# Substitutions in an antibody Fv against a YpoC family protein

The starting design is an antibody Fv modelled against a YpoC family protein from Bacillales, where it sits across a loop and the neighbouring helix. All structures and outcomes here are computed predictions about the interface, and none is measured.

Target: MIAVNKQLISQIAVDDWYAKWDKLSSQIHEAHATRNGQAGQFMLEGIAHFIDFLCKASEIERYDAQQSYELLPLNSGERLAFVQGNPAQYASYRQLDELYKETKKRCARLRI

Starting design: VH: EVKLLESGGGLVQPGGSLKLSCAASGFTFRNSFMNWVRQAPGKGLEWIGEIEPDGTTTNYTPSLKDKFIISRDNAKNTLYLQMIKVRSEDTALYYCVRIPLRLTERPSWGQGTLVTVSA VL: QAVVTQESALTTSPGETVTLTCRSSTGDVRFAYRTNWVQEKPDHLFTGLIGGTGTRYPGVPARFSGSLIGDKAALTITGAQTEDEAIYFCALFYLPHMVFGGGTKLTVL

Co-folded model of the target and the binder:
Amino acid sequence: MIAVNKQLISQIAVDDWYAKWDKLSSQIHEAHATRNGQAGQFMLEGIAHFIDFLCKASEIERYDAQQSYELLPLNSGERLAFVQGNPAQYASYRQLDELYKETKKRCARLRI
Amino acid sequence: EVKLLESGGGLVQPGGSLKLSCAASGFTFRNSFMNWVRQAPGKGLEWIGEIEPDGTTTNYTPSLKDKFIISRDNAKNTLYLQMIKVRSEDTALYYCVRIPLRLTERPSWGQGTLVTVSA
Amino acid sequence: QAVVTQESALTTSPGETVTLTCRSSTGDVRFAYRTNWVQEKPDHLFTGLIGGTGTRYPGVPARFSGSLIGDKAALTITGAQTEDEAIYFCALFYLPHMVFGGGTKLTVL
């Protein structure tokens, strides 16, 4: 299991990270509601932002779906693969939103 | 210390095939992603692809997917590159590269093996 | 697939600070996840300098640093030395692929 560096998941760091997702998720929700075709592009940005945080906090070169990560929720490998393969689908947006929320909560538990 | 030694390069005619090898030591080969990278004369670097530790998955640069087969033999600590129906633009130095997952370990490059495609 | 662009050549002098940049055709390099920097010296001697965008690998001189500057990745050499004359490649991890830039030839005086 790849460990998280607890110094890199402070409340301030996690809140700053999550704030960008709050903005992106509102844009993705609106893109689906108005069918403006932009959901996929915002989702790619949200996926990259999620993976970047994982790599920074775990001090690794890149995401490897075969690895187990202390930072990530259960079944994250399969959940991320689904999201990455289908970024324009509404179901992928909901799944990524769940991953963000669960990971934020997990960071709070790991800090203690 | 990590050591990567490529071999099997040489002169090959267009339309021919060639299999390159990379002998690895100094790390747990069966736990490592392995990569092939090439450099044509006077040109930059081109990533060919990678193979997962257990050999079940390979990833290639899309334009090169039908030209190369990456494989590994974990019992022999050896990485392979099969070249298929080579063309003159495949003339290059071919490098075996290990990029560790953790940032506390330095990437390792082999010395390269030269493939020359000439009529 | 993304095209990764670097300056073809830069010239600096010993003691100067020089910054090499790396840009993706998809725009913002932050979408490529992580950036690596590799130094090539004669005869095809490749040395990893920076991984994870900003982390110096063990043994790399402190004058080398990696960062993001706007929508580009950057390698900065603070106080360039004559032995820093080399070709520098950036590599972007575009999951599941990796893409190299064209390389920057750095001349030190």
């Amino acid at each position: 299991m790849i460990a998280v560096n607890k110094q890199l998941i402070s409340q301030i760091a996690v809140d700053d990270w999550y704030a960008k997702w709050d903005k992106l998720s509102s844009q993705i929700h609106e893109a689906h509601a108005t069918r403006n075709g932009q959901a996929g592009q915002f989702m790619l940005e949200g996926i990259a932002h999620f993976i970047d945080f994982l790599c920074k906090a775990s001090e690794i070169e890149r995401y490897d779906a075969q690895q187990s990560y202390e930072l990530l929720p259960l079944n994250s490998g399969e959940r991320l693969a689904f999201v990455q393969g289908n970024p324009a689908q509404y179901a992928s947006y909901r799944q990524l939103d769940e991953l963000y929320k669960e990971t934020k909560k997990r960071c709070a538990r790991l800090r203690i | 210390e990590v050591k990567l030694l490529e071999s099997g390069g040489g002169l090959v005619q267009p339309g021919g095939s060639l299999k390159l090898s990379c002998a690895a030591s100094g790390f747990t080969f069966r736990n490592s992603f392995m990569n092939w990278v090439r450099q044509a004369p006077g040109k930059g670097l081109e990533w060919i692809g990678e193979i997962e530790p257990d050999g079940t998955t390979t990833n290639y640069t899309p334009s090169l997917k039908d030209k190369f087969i990456i494989s590994r033999d974990n019992a022999k600590n050896t990485l392979y590159l099969q070249m298929i129906k080579v063309r003159s633009e495949d003339t290059a130095l071919y490098y075996c590269v290990r990029i560790p997952l953790r940032l506390t370990e330095r990437p390792s490059w082999g010395q390269g093996t030269l493939v020359t495609v000439s009529a | 697939q993304a095209v990764v662009t670097q300056e073809s050549a830069l010239t600096t002098s010993p003691g100067e600070t020089v910054t090499l940049t790396c840009r993706s055709s998809t725009g913002d390099v932050r979408f490529a996840y992580r950036t690596n920097w590799v130094q090539e010296k004669p005869d095809h001697l490749f040395t990893g300098l920076i991984g994870g965008t900003g982390t110096r690998y063990p043994g790399v001189p402190a004058r080398f640093s990696g960062s993001l500057i706007g929508d580009k990745a950057a390698l900065t050499i603070t106080g360039a030395q004559t032995e820093d004359e080399a070709i520098y490649f950036c590599a972007l991890f575009y999951l599941p692929h990796m893409v190299f830039g064209g390389g920057t030839k750095l001349t030190v005086l």

Numbering is sequential along each chain and follows no antibody scheme. Binder residues are marked heavy or light, and unmarked residues belong to the target.

The heavy chain covers the target loop, with heavy I99, L101 and L103 of CDR-H3 gathered around E61. Heavy F33 rests against R62 and D64, and heavy E50 forms a salt bridge with R62. Light N36, G52 and Y57 hydrogen-bond to E61, CDR-L3 meets R62 and Y63, and CDR-L1 runs along the helix from E45 to C55. This design is the first lead, and each mutant is built on the current lead and compared with it.

## Heavy P100→L and light N36→D

Heavy P100 in CDR-H3 only grazes E61, while light N36 in CDR-L1 hydrogen-bonds to it. What happens when they become leucine and aspartate?

Result: The modelled interface deteriorates sharply, and the starting design remains the lead. The mutant cannot be placed reliably on the target. Aspartate would put a negative charge beside E61 in place of a hydrogen-bond donor, and losing proline may loosen CDR-H3. Either could be responsible.

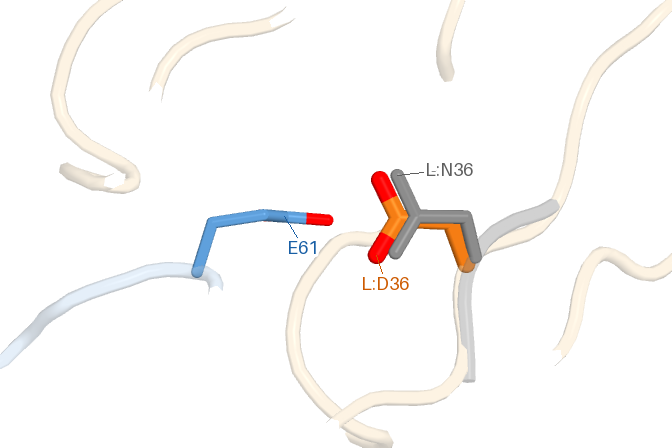
Light N36→D is overlaid on the earlier pose near E61, with the old side chain gray, the new one orange and the target blue. The close-ups each come from a single predicted structure, whose polar contacts are dashed; the description keeps to bonds found in a majority of the models.

## Heavy R102→L and light R30→N

Heavy R102 brushes I2, A3, S58 and E59, and light R30 just reaches A48. How does the design respond to leucine and asparagine at these peripheral sites?

Result: The predicted effect is positive, and both substitutions enter the current lead. Heavy L102 lightly touches E59 and I60, while light N30 has no lasting contact. These contacts do not explain the gain, and neither substitution can be credited alone.

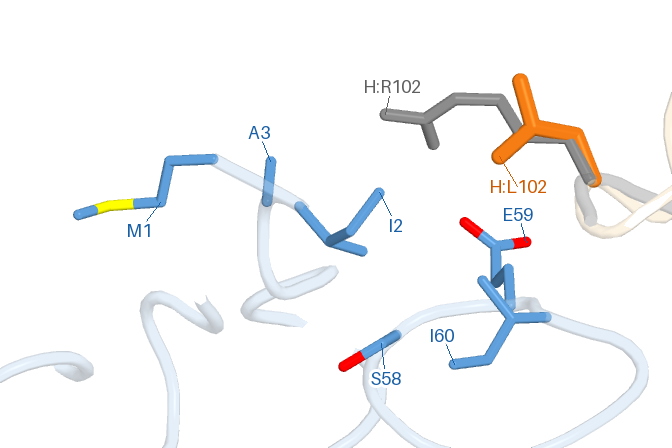
Heavy R102→L is shown with I2, A3, S58, E59 and I60.

## Light R34→N and light Y57→K

Light R34 forms a salt bridge with D52 and lies against C55, and light Y57 in CDR-L2 hydrogen-bonds to E61. What do asparagine and lysine do in their places?

Result: By the model, this mutant is far less likely to bind, so it is dropped. No dependable pose emerges. Asparagine lacks arginine's charge and reach, and flexible lysine may not reproduce the bond from tyrosine's firmly placed hydroxyl, but their effects cannot be separated.

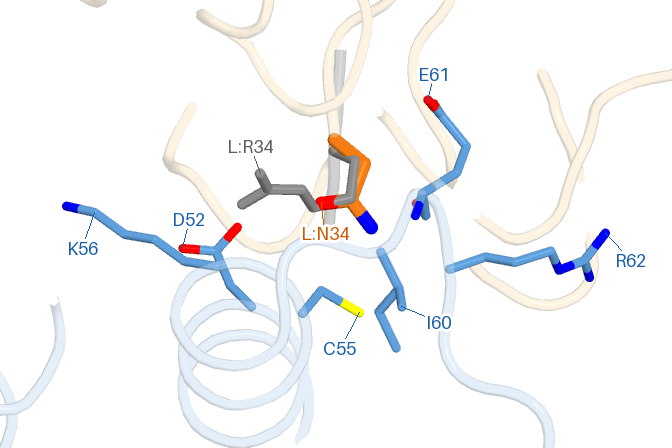
Light R34→N is overlaid on the earlier pose among D52, C55, K56 and E61.

## Heavy L102→P and light R34→S

Heavy L102 skims E59 and I60, while light R34 pairs with D52 and touches C55. What follows from substituting proline and serine?

Result: The predicted effect is strongly negative, and the current lead stands. The model finds no convincing placement. Serine cannot make the salt bridge, and proline may distort the CDR-H3 backbone, so there are two plausible causes.

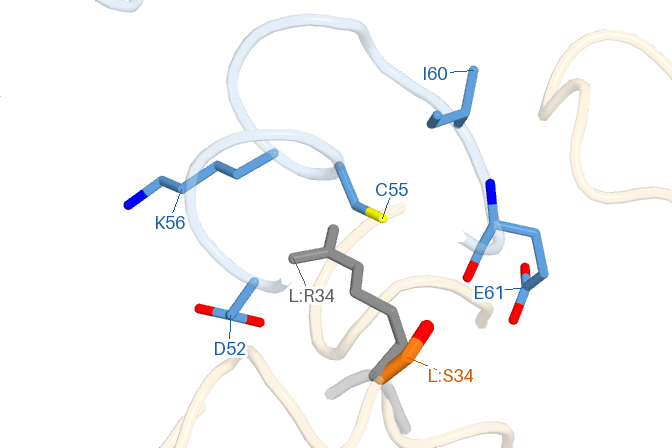
Light R34→S is overlaid on the earlier pose beside D52, C55, K56 and E61.

## Heavy L102→Y

Heavy L102 has only glancing contact with E59 and I60. How does tyrosine fare here?

Result: The modelled interface deteriorates greatly, and leucine stays. The mutant's pose is uncertain. So little direct contact hardly explains so large a loss, though the bulky ring might disturb the loop that presents heavy L101 and L103.

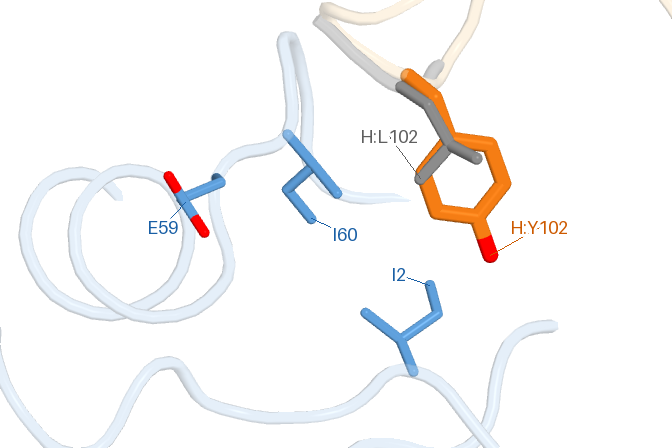
Heavy L102→Y appears with I2, E59 and I60.

## Light A32→P

Light A32 lies in CDR-L1 between residues that touch the helix, but has no persistent target contact itself. What is the effect of proline?

Result: The modelled interface improves, and this mutant becomes the current lead. Light P32 also makes no regular contact at this stage. Proline restricts backbone rotation, so it may hold CDR-L1 in a shape that suits the helix.

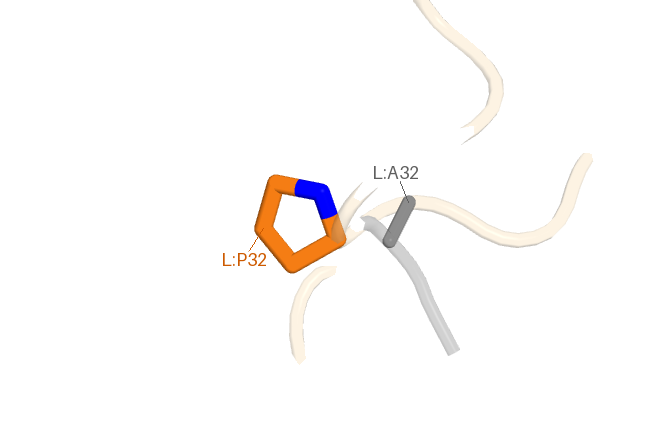
Light A32→P is shown with no target residue close enough to draw.

## Heavy L101→W

Heavy L101 nestles among I2, I60, R62 and Q67, and its backbone hydrogen-bonds to the backbone of E61. What does a larger hydrophobic residue, tryptophan, do here?

Result: Binding becomes far less likely, by the model, and the substitution is discarded. There is no trustworthy pose. The space around leucine is probably too tight for an indole ring, and making room could pull the backbone hydrogen bond apart.

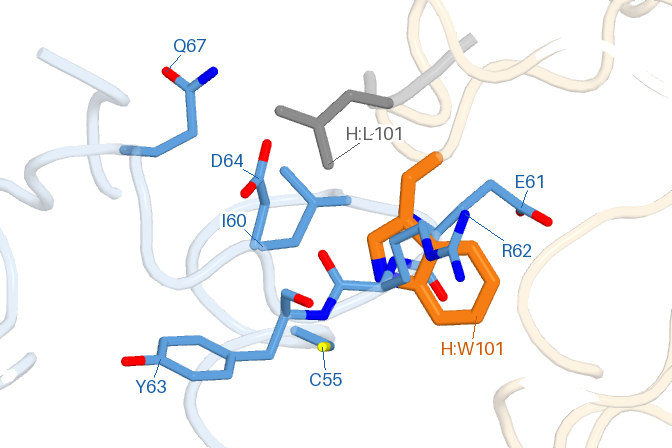
Heavy L101→W is overlaid on the earlier pose among I60, E61, R62 and Q67.

## Heavy E50→R

Heavy E50 in CDR-H2 forms a salt bridge with R62, which sits in an otherwise acidic loop. What comes of reversing the binder's charge at this position?

Result: A large negative effect is predicted, so the current lead keeps glutamate. The mutant has no reliable placement. The likely reason is that an attractive pair becomes two arginines that repel each other, and the immediate partner matters more than the loop's overall charge.

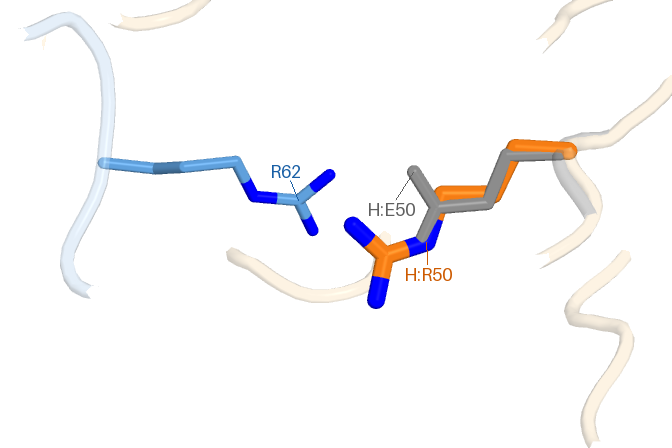
Heavy E50→R is overlaid on the earlier pose next to R62.

## Light R34→K

In the current lead, light R34 hydrogen-bonds to the backbone of E61. How does lysine, with the same charge, compare?

Result: The modelled interface deteriorates severely, and arginine is retained. Light K34 forms a salt bridge with D52 but lacks the bond to the E61 backbone. Positive charge alone seems insufficient. Arginine's long reach and broad hydrogen-bonding group probably matter, which also fits the paired mutants that carry asparagine or serine here.

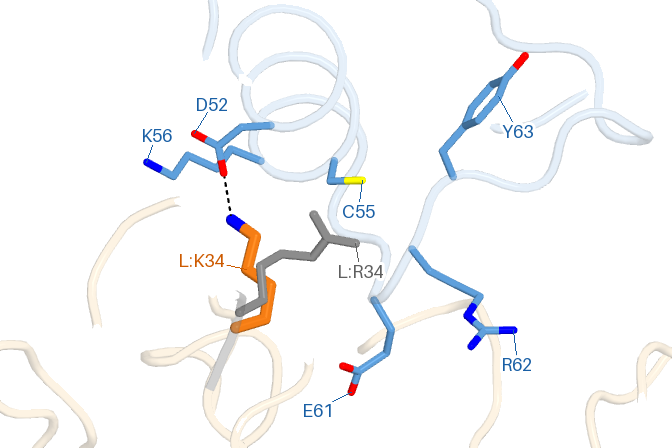
Light R34→K is shown with D52, C55, K56, E61 and R62.

## Light F31→H and light L95→I

Light F31 lies against E45 and A48 on the helix, and light L95 in CDR-L3 now rests on R62. What changes with histidine and isoleucine?

Result: The predicted effect is negative, and neither substitution is kept. Light H31 still meets E45 but loses A48, while light I95 continues to touch R62. Reduced helix contact or isoleucine's different branching could account for the decline.

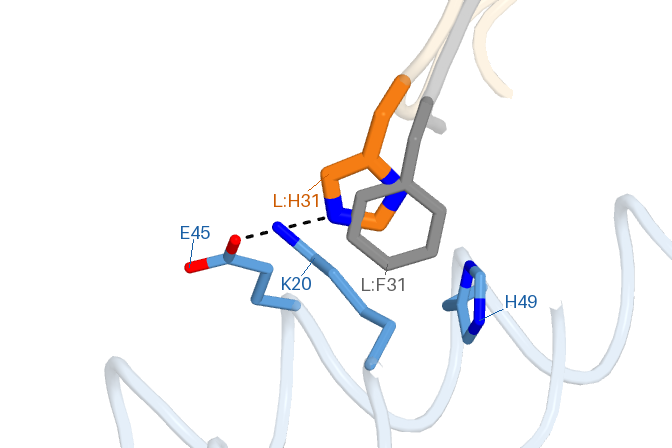
Light F31→H appears with K20, E45 and H49, the earlier binder overlaid on the new pose.

## Heavy L103→D

Heavy L103 lies along E59, I60 and E61, and shares a backbone hydrogen bond with E59. How does aspartate do in this position?

Result: By the model, the mutant is much less likely to bind, and the current lead is unchanged. No clear pose is found. Aspartate removes nonpolar surface and brings a negative charge close to two glutamates, probably costing packing while adding repulsion.

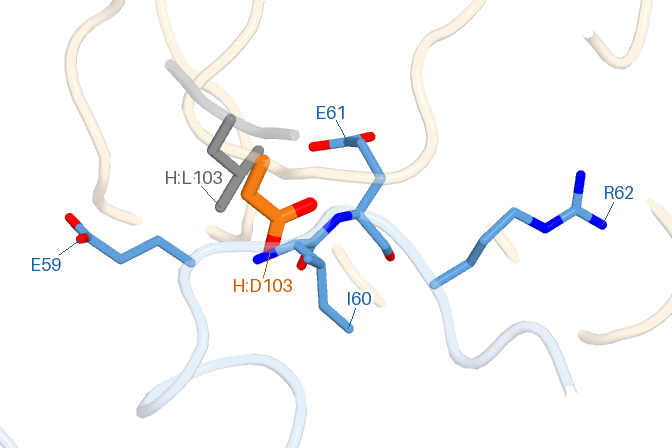
Heavy L103→D is overlaid on the earlier pose with E59, I60, E61 and R62.

## Heavy L102→P

Heavy L102 makes faint contact with I2, E59 and I60. What does proline do when light R34 is left in place?

Result: The predicted effect is strongly negative, and leucine remains. The model cannot settle on a pose, so this substitution is damaging even without light R34→S. Proline may bend the backbone between heavy L101 and L103, which both hydrogen-bond to the target's main chain. Together with the tyrosine mutant, this suggests that the position influences loop shape.

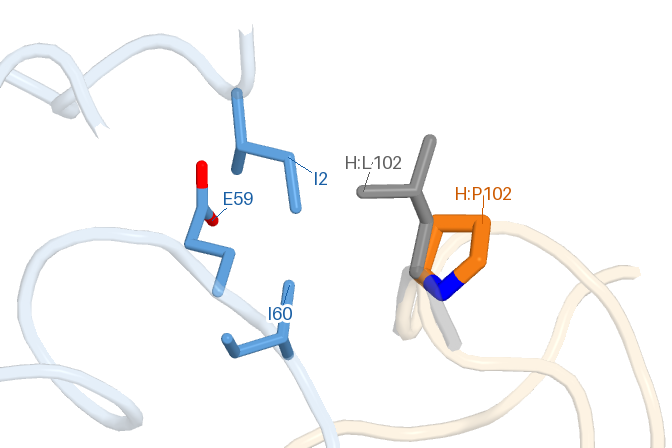
Heavy L102→P is shown beside I2, E59 and I60.

## Light F31→S

The ring of light F31 rests on E45 and A48. What happens when a small, polar serine replaces it?

Result: This mutant is more likely to bind, by the model, and takes over as the current lead. Light S31 hydrogen-bonds to H49 and D52 and makes a backbone hydrogen bond with K20. Elsewhere, light R34 gains contact with K56, and heavy L101 loses contact with R62. Serine's small size probably lets it approach polar partners that the rings of phenylalanine and histidine do not engage.

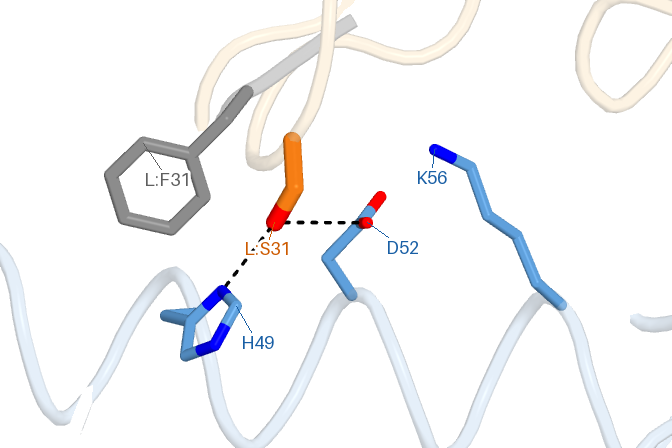
Light F31→S appears with H49, D52 and K56, the earlier binder overlaid on the new pose.

## Heavy T104→S

Heavy T104 in CDR-H3 has no sustained contact with the target. What is the effect of removing its methyl group to give serine?

Result: The modelled interface improves, and the substitution joins the current lead. Heavy S104 likewise stays off the target, so contacts offer no explanation. An unbranched side chain may let the loop settle more easily.

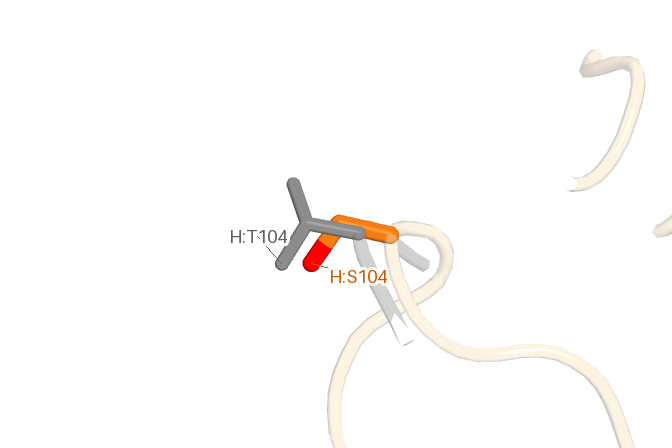
Heavy T104→S is shown with no target residue within drawing range.

## Light F93→Y

Light F93 in CDR-L3 presses against R62. What does adding a hydroxyl to the ring do?

Result: The modelled interface deteriorates, so phenylalanine is kept. Light Y93 still lies against R62, leaving the cause unclear. The hydroxyl may be partly buried without a good hydrogen-bond partner.

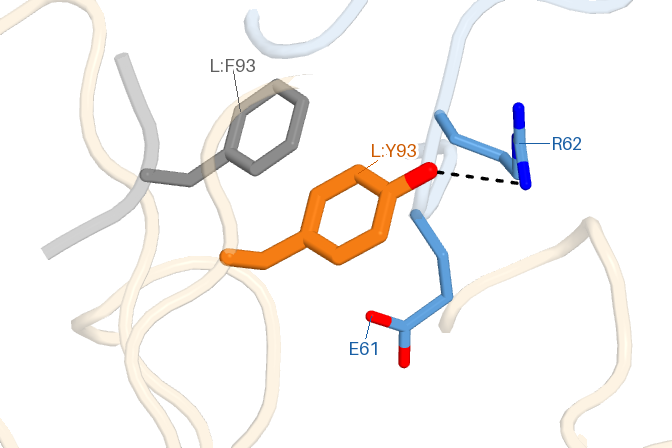
Light F93→Y is shown with E61 and R62.

## Light T35→V

Light T35 sits between light R34 and N36 and has no stable target contact. How does valine, similar in shape but nonpolar, compare?

Result: The predicted effect is large and negative, and threonine stays. Light V35 makes no steady contact either, but the hydrogen bonds from light S31 to K20 and H49 disappear, as does one from heavy D54 to Q66. Heavy L101 regains contact with R62. The threonine hydroxyl may support CDR-L1 from within, so that its loss shifts how the whole Fv sits.

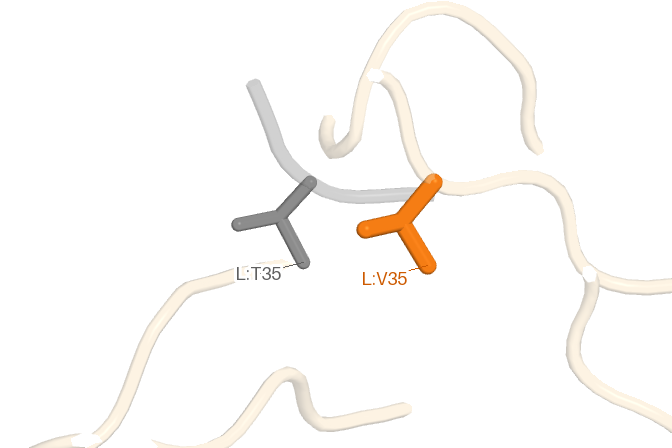
Light T35→V is shown with no target residue near enough to include.

## The final design and what this target wants

The best design overall carries heavy R102→L and T104→S with light R30→N, F31→S and A32→P. Its modelled interface is greatly improved over the start and is predicted with confidence.

Final design: VH: EVKLLESGGGLVQPGGSLKLSCAASGFTFRNSFMNWVRQAPGKGLEWIGEIEPDGTTTNYTPSLKDKFIISRDNAKNTLYLQMIKVRSEDTALYYCVRIPLLLSERPSWGQGTLVTVSA VL: QAVVTQESALTTSPGETVTLTCRSSTGDVNSPYRTNWVQEKPDHLFTGLIGGTGTRYPGVPARFSGSLIGDKAALTITGAQTEDEAIYFCALFYLPHMVFGGGTKLTVL

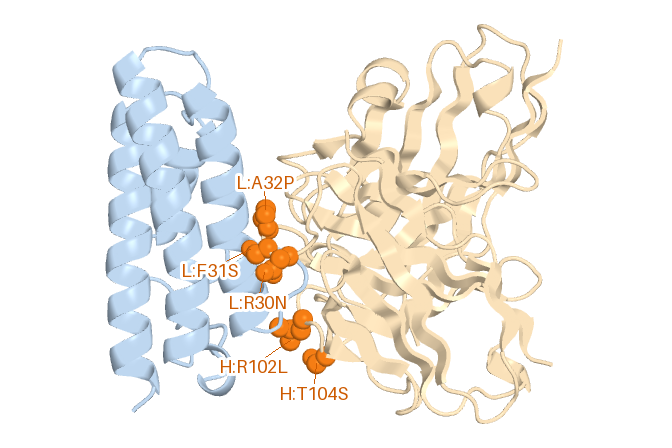
The whole final complex is shown with the target pale blue, the binder pale orange and the side chains that differ from the start as orange spheres.

On the target loop, the predictions favor leucines at heavy 101 and 103, where side-chain packing accompanies backbone hydrogen bonds to E61 and E59. They also favor hydrogen-bond donors for E61, supplied by light N36 and Y57, although these are tested only in paired mutants. R62 is best met by acidic heavy E50, with the rings of heavy F33 and light F93 alongside.

On the helix, the predictions favor a small polar serine at light 31 and an arginine at light 34, which links D52 to the E61 backbone. Supporting positions matter too, probably through loop shape. The preferred residues are heavy L102, heavy S104, light T35 and light P32, which touches A48 in the final complex.

The predictions disfavor tryptophan at heavy 101, proline or tyrosine at heavy 102, and like charges facing the target at heavy 50 or 103. They also warn against assuming that a conservative substitution is harmless, since lysine at light 34, valine at light 35 and tyrosine at light 93 each make the modelled interface deteriorate.